Mutating a nanobody against a bacterial carrier domain-containing protein

The target is a bacterial carrier domain-containing protein, or possibly one domain of it: MITRKQSLDLVIQRLGSLALELGKPALLNADESTHLFGDAAHLDSIGLVTLIADLEQDIFNQFGKRVTLADEKAMSRLTSPFRRVGLLADYMVEVVNKV

The starting nanobody, numbered sequentially rather than by an antibody scheme: QVQLVESGGGLVQTGGSLRLSCAASGRTSSLFPVGWFRQAPGKEREFVSSIILSEGYTFYANSVKGRFTISRDNAKNTVYLQMNSLKAEDTAVYYCAAARKGNYYVKSPEYLDYWGQGTQVTVSS

The predicted pose of the binder on its target:
């Protein structure tokens, strides 16, 4: 089981690491409301794919679960879970805890 | 083990300036952000400024932008906070804080690993 705090911490920690690689220091300030992907967002599609892959690996390393975050379930939502940090954190809790 | 010691606090008039120092000792090569937080009586501790030691990126609270400048001297393991145009609302105990590499929470006090004992800054009119 993953908590929302653990999920949010994973997203923020990976954003921080990616921020350094991309030269985007604003991502070192991330919180739940930070725009992640889409309009007025900090990541392009390559950045988002990288973040998702890193998070899937983190989930496996820490919880022993193999999940796919960008699948058909994510695509069927009215609001993309990839638009904001908090939405992604919420979605990760849902995915990890159902497996 | 890392120790942080603040200095440079004191009493100053509105519009004045102070420079705070945070001297780090111990295993300082492992530090990632070093920053300043402040706490006024009856208020929660709030973020003021931080710097990423390896990269030099700086961050400021909106209330201090344009008035405060954070800088580093890596040879002396010291971070400075130059505080200009001081206001009564800047009166607080100022704490130096830091986290180890791998912790990318630069503004969240609960994730900072090391804290100094604080230095009092008082701005009088």
């Amino acid at each position: 089981m993953i908590t929302r705090k653990q999920s949010l911490d994973l997203v923020i920690q990976r954003l921080g690491s990616l921020a350094l690689e991309l030269g985007k220091p604003a991502l070192l300030n991330a919180d739940e409301s930070t725009h992640l992907f889409g309009d007025a967002a900090h990541l392009d599609s390559i950045g988002l794919v990288t973040l998702i892959a890193d998070l899937e690996q983190d989930i496996f390393n820490q919880f022993g679960k193999r999940v796919t975050l960008a699948d058909e379930k994510a695509m069927s939502r009215l609001t993309s879970p990839f638009r904001r940090v908090g939405l992604l954190a919420d979605y990760m809790v849902e995915v990890v805890n159902k497996v | 083990q890392v120790q942080l010691v603040e200095s440079g606090g004191g009493l100053v008039q509105t519009g004045g300036s102070l420079r705070l120092s945070c001297a780090a000792s111990g295993r300082t090569s492992s530090l990632f952000p070093v920053g300043w937080f402040r706490q006024a009586p009856g208020k929660e501790r709030e973020f003021v400024s931080s710097i990423i030691l390896s990269e030099g990126y700086t961050f400021y609270a909106n209330s201090v932008k344009g008035r405060f400048t954070i800088s580093r001297d890596n040879a002396k393991n010291t971070v400075y906070l130059q505080m200009n145009s001081l206001k009564a609302e800047d009166t607080a105990v100022y704490y130096c804080a830091a986290a180890r590499k791998g912790n990318y929470y630069v503004k969240s006090p609960e994730y900072l690993d090391y804290w100094g004992q604080g230095t009092q800054v008082t701005v009088s009119s």

All structures and changes in binding described here are computed predictions, not measurements.

If binder Val34 to Met were the only difference from the reference (the best design so far, here the starting one), would predicted binding remain the same? Yes, roughly, and the mutation is not kept. Neither valine nor methionine at this CDR1 position makes a lasting contact with the target. Elsewhere, binder Tyr105 loses its hydrogen bond to the side chain of target Asp9, with little apparent cost.

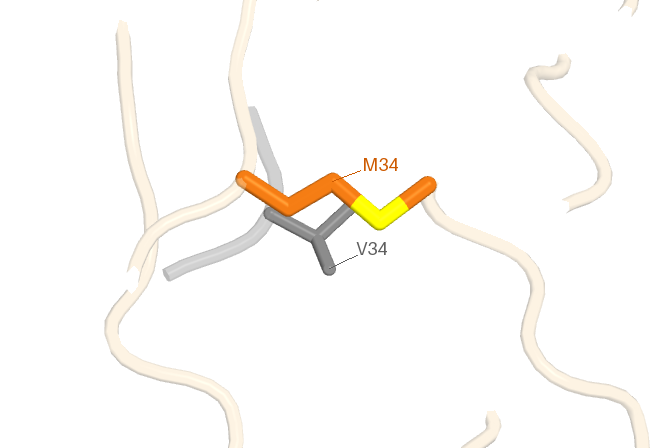
Binder Val34 to Met, with the old side chain in gray and the new in orange; target residues, blue in close-ups, are too distant to appear here. In every panel, a dashed line is a polar contact in that particular model; some don't hold up in repeat predictions, and the text doesn't count them.

True or false: the Tyr104 to Gln variant is predicted to bind less tightly than the reference. True, so the tyrosine stays. This CDR3 residue lies against target Gln13, Gly16, Ser17 and Leu28, and its backbone hydrogen bonds to Gln13. With glutamine, the nanobody cannot be placed reliably on the target. A flexible polar side chain probably cannot replace a broad ring resting on the helix surface that Gly16 leaves open.

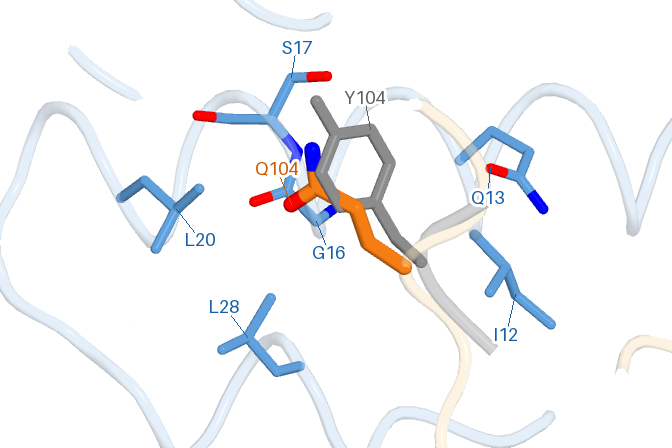
Binder Tyr104 to Gln, with target Ile12, Gln13, Gly16, Ser17, Leu20 and Leu28.

Is binder Val106 to Thr harmful or helpful to the complex? Harmful, by prediction, and it is dropped. In CDR3, the valine only grazes target Leu28 and Asn29, and the threonine variant has no dependable bound structure. Threonine is similar in size but trades a methyl group for a hydroxyl, which may be unwelcome beside a leucine.

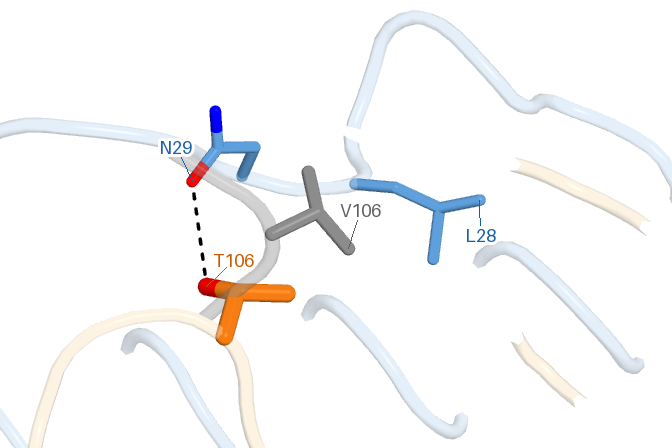
Binder Val106 to Thr, with target Leu28 and Asn29.

If binder Tyr111 to Asp were the only change, would binding remain the same? No, it is expected to decrease, and the reference stands. This CDR3 tyrosine hydrogen bonds to target Lys5 and Asp9 and rests against Asp9. The variant's contacts are uncertain, but aspartate is much shorter and would plausibly bring a negative charge near that of Asp9.

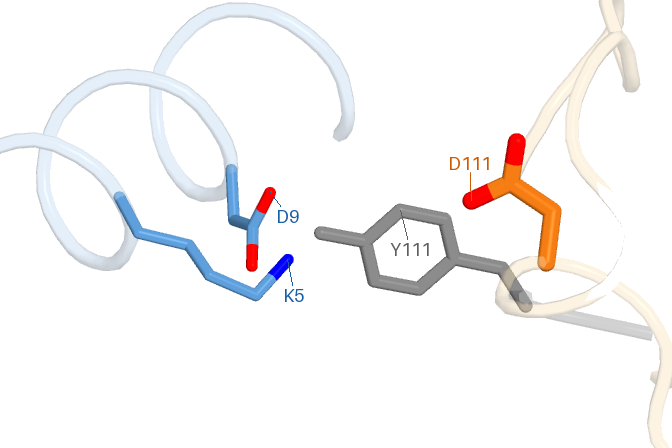
Binder Tyr111 to Asp, overlaid on the reference pose, with target Lys5 and Asp9.

True or false: the Tyr111 to Trp variant binds less tightly than the reference. True, according to the prediction, so Tyr111 is retained. No trustworthy arrangement of this complex emerges. Tryptophan is aromatic but bulkier, and lacks the hydroxyl that can bond to target Lys5 and Asp9. Together with the aspartate result, this suggests that the site prefers tyrosine's particular reach and polar tip.

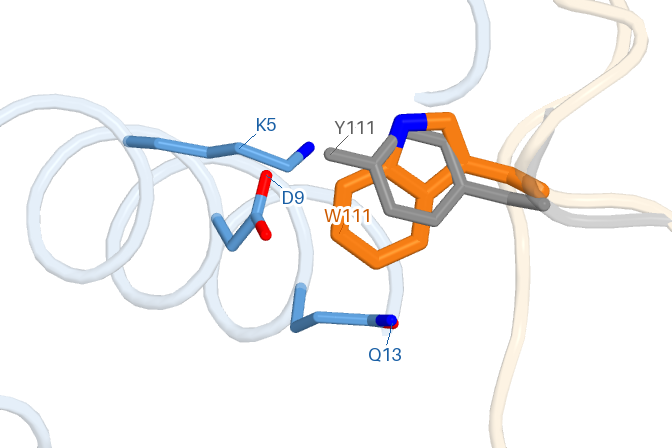
Binder Tyr111 to Trp, overlaid on the reference pose, with target Lys5, Asp9 and Gln13.

Does binder Val106 to Leu harm or help the complex? It harms predicted binding and is set aside. Valine's light touch on target Leu28 and Asn29 gives way to an uncertain binding mode. Since leucine is also nonpolar, hydrophobicity alone seems insufficient. Valine branches at the beta carbon, next to the backbone, and the loop may need that shape as well as a nonpolar surface.

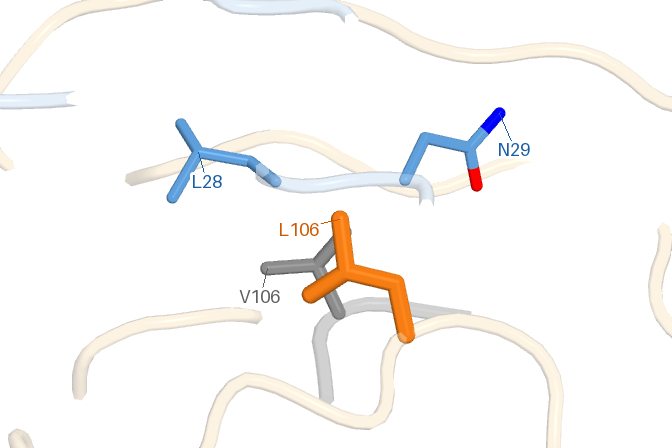
Binder Val106 to Leu, with target Leu28 and Asn29.

Would binding remain the same with binder Asn103 to Tyr as the sole difference? No, it is predicted to decrease, so asparagine stays. This CDR3 residue just brushes target Gln13, and the variant cannot be positioned with confidence. A large ring may fit poorly in this part of the loop, though so faint a contact explains little.

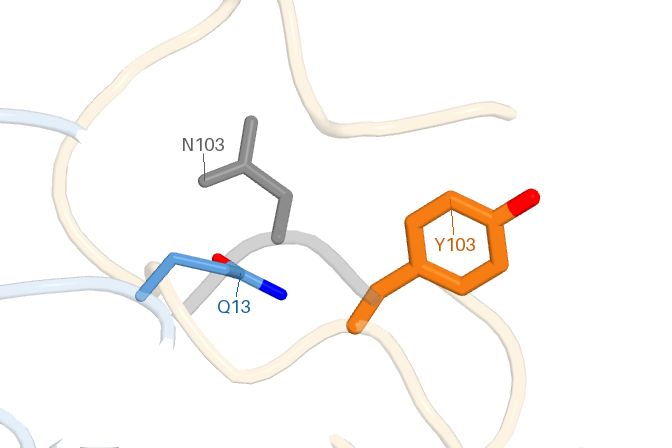
Binder Asn103 to Tyr, with target Gln13.

True or false: the Pro33 to Ala variant binds less tightly than the reference. False; it is predicted to bind far more tightly and becomes the new reference. Neither residue at this CDR1 position holds a steady contact with the target, and the differences appear in CDR3. The backbones of binder Gly102 and Tyr105 gain hydrogen bonds to target Gln13, and binder Lys107 gains one to target Asn29. Meanwhile, binder Tyr105 gives up its hydrogen bonds to target Asp9, and binder Tyr111 its bond to target Lys5. Removing proline's rigid ring may let the neighboring loops settle better against the target.

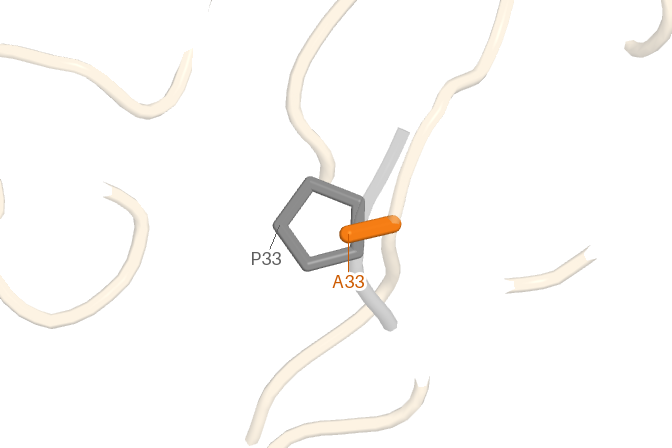
Binder Pro33 to Ala, with no target residue near enough to show.

Are binder Ala33 to Leu and Ser108 to Asn together harmful or helpful? Very harmful to modelled binding, and neither is carried forward. Neither Ala33 in CDR1 nor Ser108 in CDR3 steadily touches the target, and the variant has no reliable placement. Leucine might crowd the loops where alanine leaves room, but this pair cannot show which mutation is responsible.

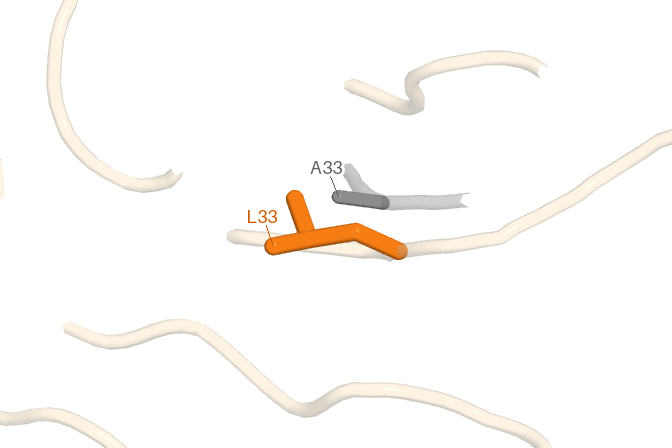
Binder Ala33 to Leu, with no target residue close enough to draw.

If binder Glu55 to Gly were the only difference from the reference, would binding remain the same? No, it is predicted to increase, and Gly55 joins Ala33 in the reference. In CDR2, the glutamate leans on target Leu20, whereas glycine makes no lasting contact. The gain may come from removing a charged group from a nonpolar surface, or from the backbone freedom that glycine gives a turn. A contact is not necessarily worth keeping.

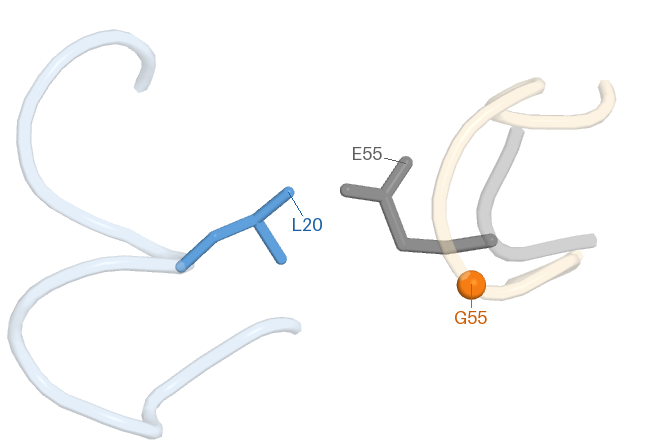
Binder Glu55 to Gly, with target Leu20.

True or false: the variant with Val34 to Met and Asn103 to Arg binds less tightly than the reference. True; its computed binding is far weaker, and both mutations are discarded. Beforehand, binder Val34 has no steady target contact and binder Asn103 skims target Gln13; afterward, the complex is too uncertain to read. Suspicion falls on the arginine, since Met34 alone was about neutral and a bulky residue at 103 was unfavorable. Those variants still had Pro33, however, so the cause remains open.

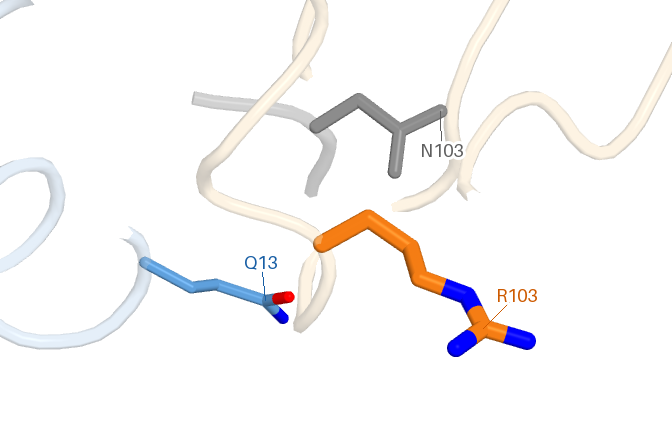
Binder Asn103 to Arg, with target Gln13.

Is the combination of binder Val106 to Ile and Ser108 to Asn harmful or helpful? Helpful, by prediction, and both mutations enter the reference. Just before this change, neither CDR3 position steadily contacts the target. Now Ile106 lightly touches target Leu28, Asn108 grazes target Lys5 and Asp9, and binder Phe59 gains contact with target Pro25.

Isoleucine is both nonpolar and beta-branched, whereas threonine and leucine each lack one of those traits, so its success would fit the earlier results. Still, neither mutation is tested alone, and the credit belongs to the pair. Asn108 is evidently tolerable here, which hints that Leu33 was the trouble in its earlier pairing.

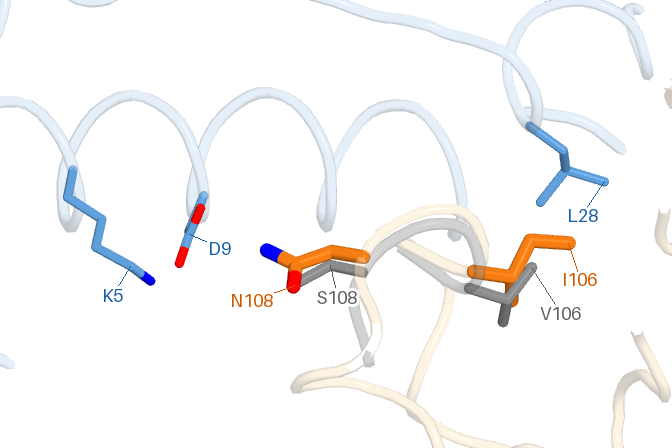
Binder Val106 to Ile and Ser108 to Asn, with target Lys5, Asp9 and Leu28.

If binder Tyr105 to Ser and Glu110 to Asp were the only differences, would binding remain the same? No, it is expected to fall sharply, and the reference is unchanged. Both positions are in CDR3. Tyr105 lies across target Asp9, Ile12 and Gln13, while serine keeps only the backbone hydrogen bond to Gln13. Asp110 preserves the salt bridge that Glu110 makes with target Lys5 and no longer sits close to the like-charged target Asp9.

Elsewhere, binder Tyr111 loses its hydrogen bond to target Asp9, binder Asn108 gains one to that residue, and binder Tyr104 settles against target Gln13. Losing the ring at 105 is the likeliest cause of the decline, although the two mutations are not separated.

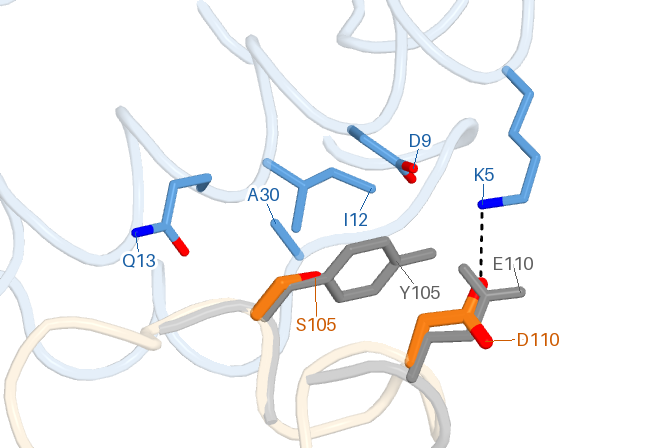
Binder Tyr105 to Ser and Glu110 to Asp, with target Lys5, Asp9, Ile12, Gln13 and Ala30.

True or false: the variant with Tyr57 to Glu and Tyr104 to Ile binds less tightly than the reference. True, by a wide predicted margin, so both tyrosines stay. Binder Tyr57 in CDR2 covers target Leu20 and Pro25, while binder Tyr104 covers target Gly16 and Ser17 and bonds through its backbone to Gln13. The variant yields no convincing bound structure. Glutamate would put charge on a nonpolar patch, and isoleucine, like glutamine before it, lacks a flat ring; either or both could be responsible.

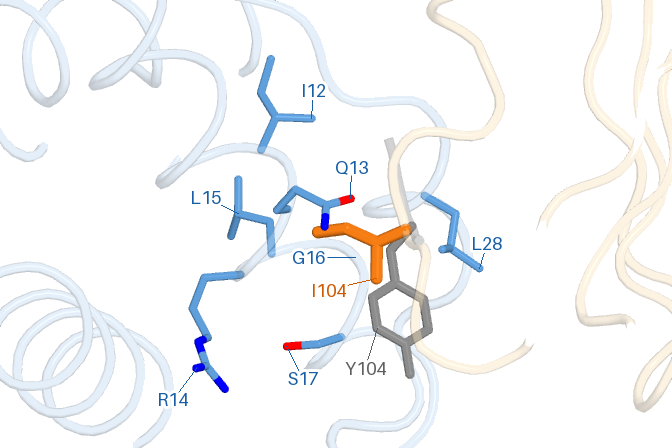
Binder Tyr104 to Ile, overlaid on the reference pose, with target residues including Gln13, Gly16, Ser17 and Leu28.

Is binder Phe32 to Leu harmful or helpful to the complex? Harmful to predicted binding, and it is not adopted. The CDR1 phenylalanine rests against target Leu28, whereas leucine only brushes target Leu20 and Leu28. Binder Tyr57 also loses contact with target Leu20. New contacts from binder Phe59 to target Ala26 and from binder Tyr104 to target Leu20 apparently do not compensate. The smaller side chain probably fills this nonpolar patch less well.

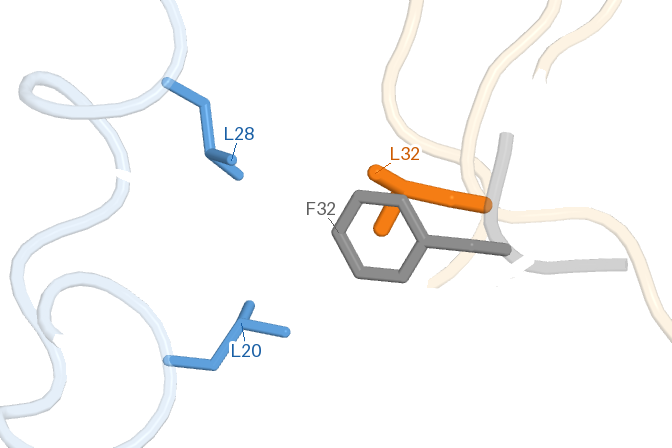
Binder Phe32 to Leu, with target Leu20 and Leu28.

If binder Phe59 to Tyr were the only change, would binding remain the same? Yes, it is predicted to stay about level, and the reference keeps phenylalanine. Either ring at this CDR2 position sits against target Pro25, Leu28 and Asn29. Tyrosine adds a hydrogen bond to the backbone of Pro25, which may merely repay the cost of taking its hydroxyl out of water.

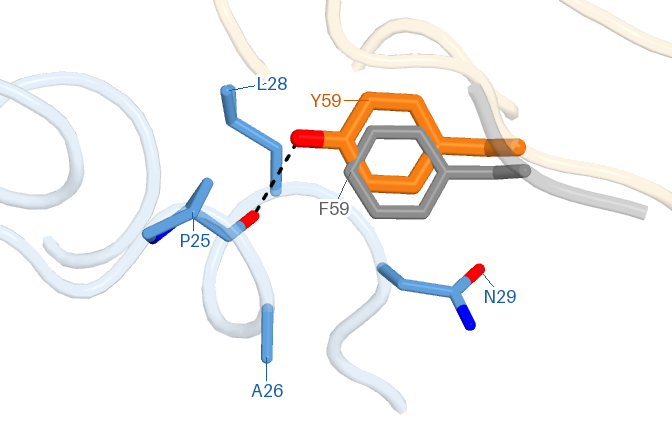
Binder Phe59 to Tyr, with target Pro25, Ala26, Leu28 and Asn29.

The best design overall carries Pro33 to Ala, Glu55 to Gly, Val106 to Ile and Ser108 to Asn. It is predicted to bind far better than the starting nanobody, and its interface is modelled with confidence.

Its sequence: QVQLVESGGGLVQTGGSLRLSCAASGRTSSLFAVGWFRQAPGKEREFVSSIILSGGYTFYANSVKGRFTISRDNAKNTVYLQMNSLKAEDTAVYYCAAARKGNYYIKNPEYLDYWGQGTQVTVSS

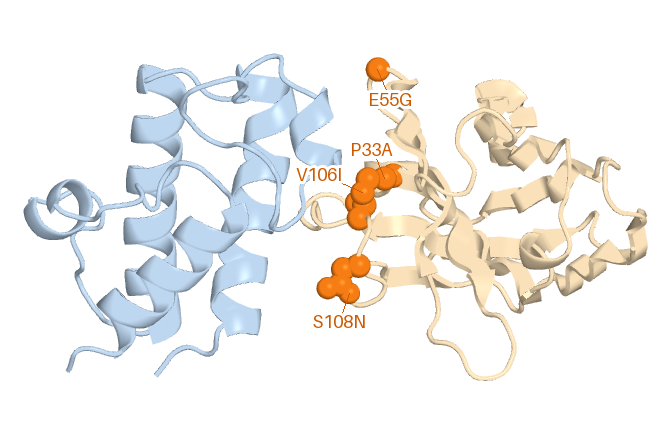
The whole final complex, with the target in pale blue, the binder in pale orange and the side chains that differ from the start as orange spheres.

What does this target want from a binder? The predictions favor aromatic and nonpolar side chains over target Leu20, Pro25 and Leu28, supplied by binder Phe32, Ile52, Tyr57 and Phe59, with tyrosine about as good at 59. Along the target helix from Asp9 to Ser17, they favor binder tyrosines at 104, 105 and 111, with the backbone of binder Gly102, Tyr104 and Tyr105 bonding to target Gln13. Charged residues complete the modelled interface: binder Lys107 meets target Asn29 and Asp31, and binder Glu110 pairs with target Lys5, though neither is tested alone.

Around these contacts, the predictions favor alanine at binder position 33, glycine at 55, and isoleucine at 106 together with asparagine at 108. They argue against replacing the interface rings with smaller side chains, and against tryptophan at 111, bulky residues at 103, and threonine or leucine at 106. The largest predicted gain comes from position 33, which has no steady target contact, so residues that may shape the loops deserve as much attention as those that touch the target.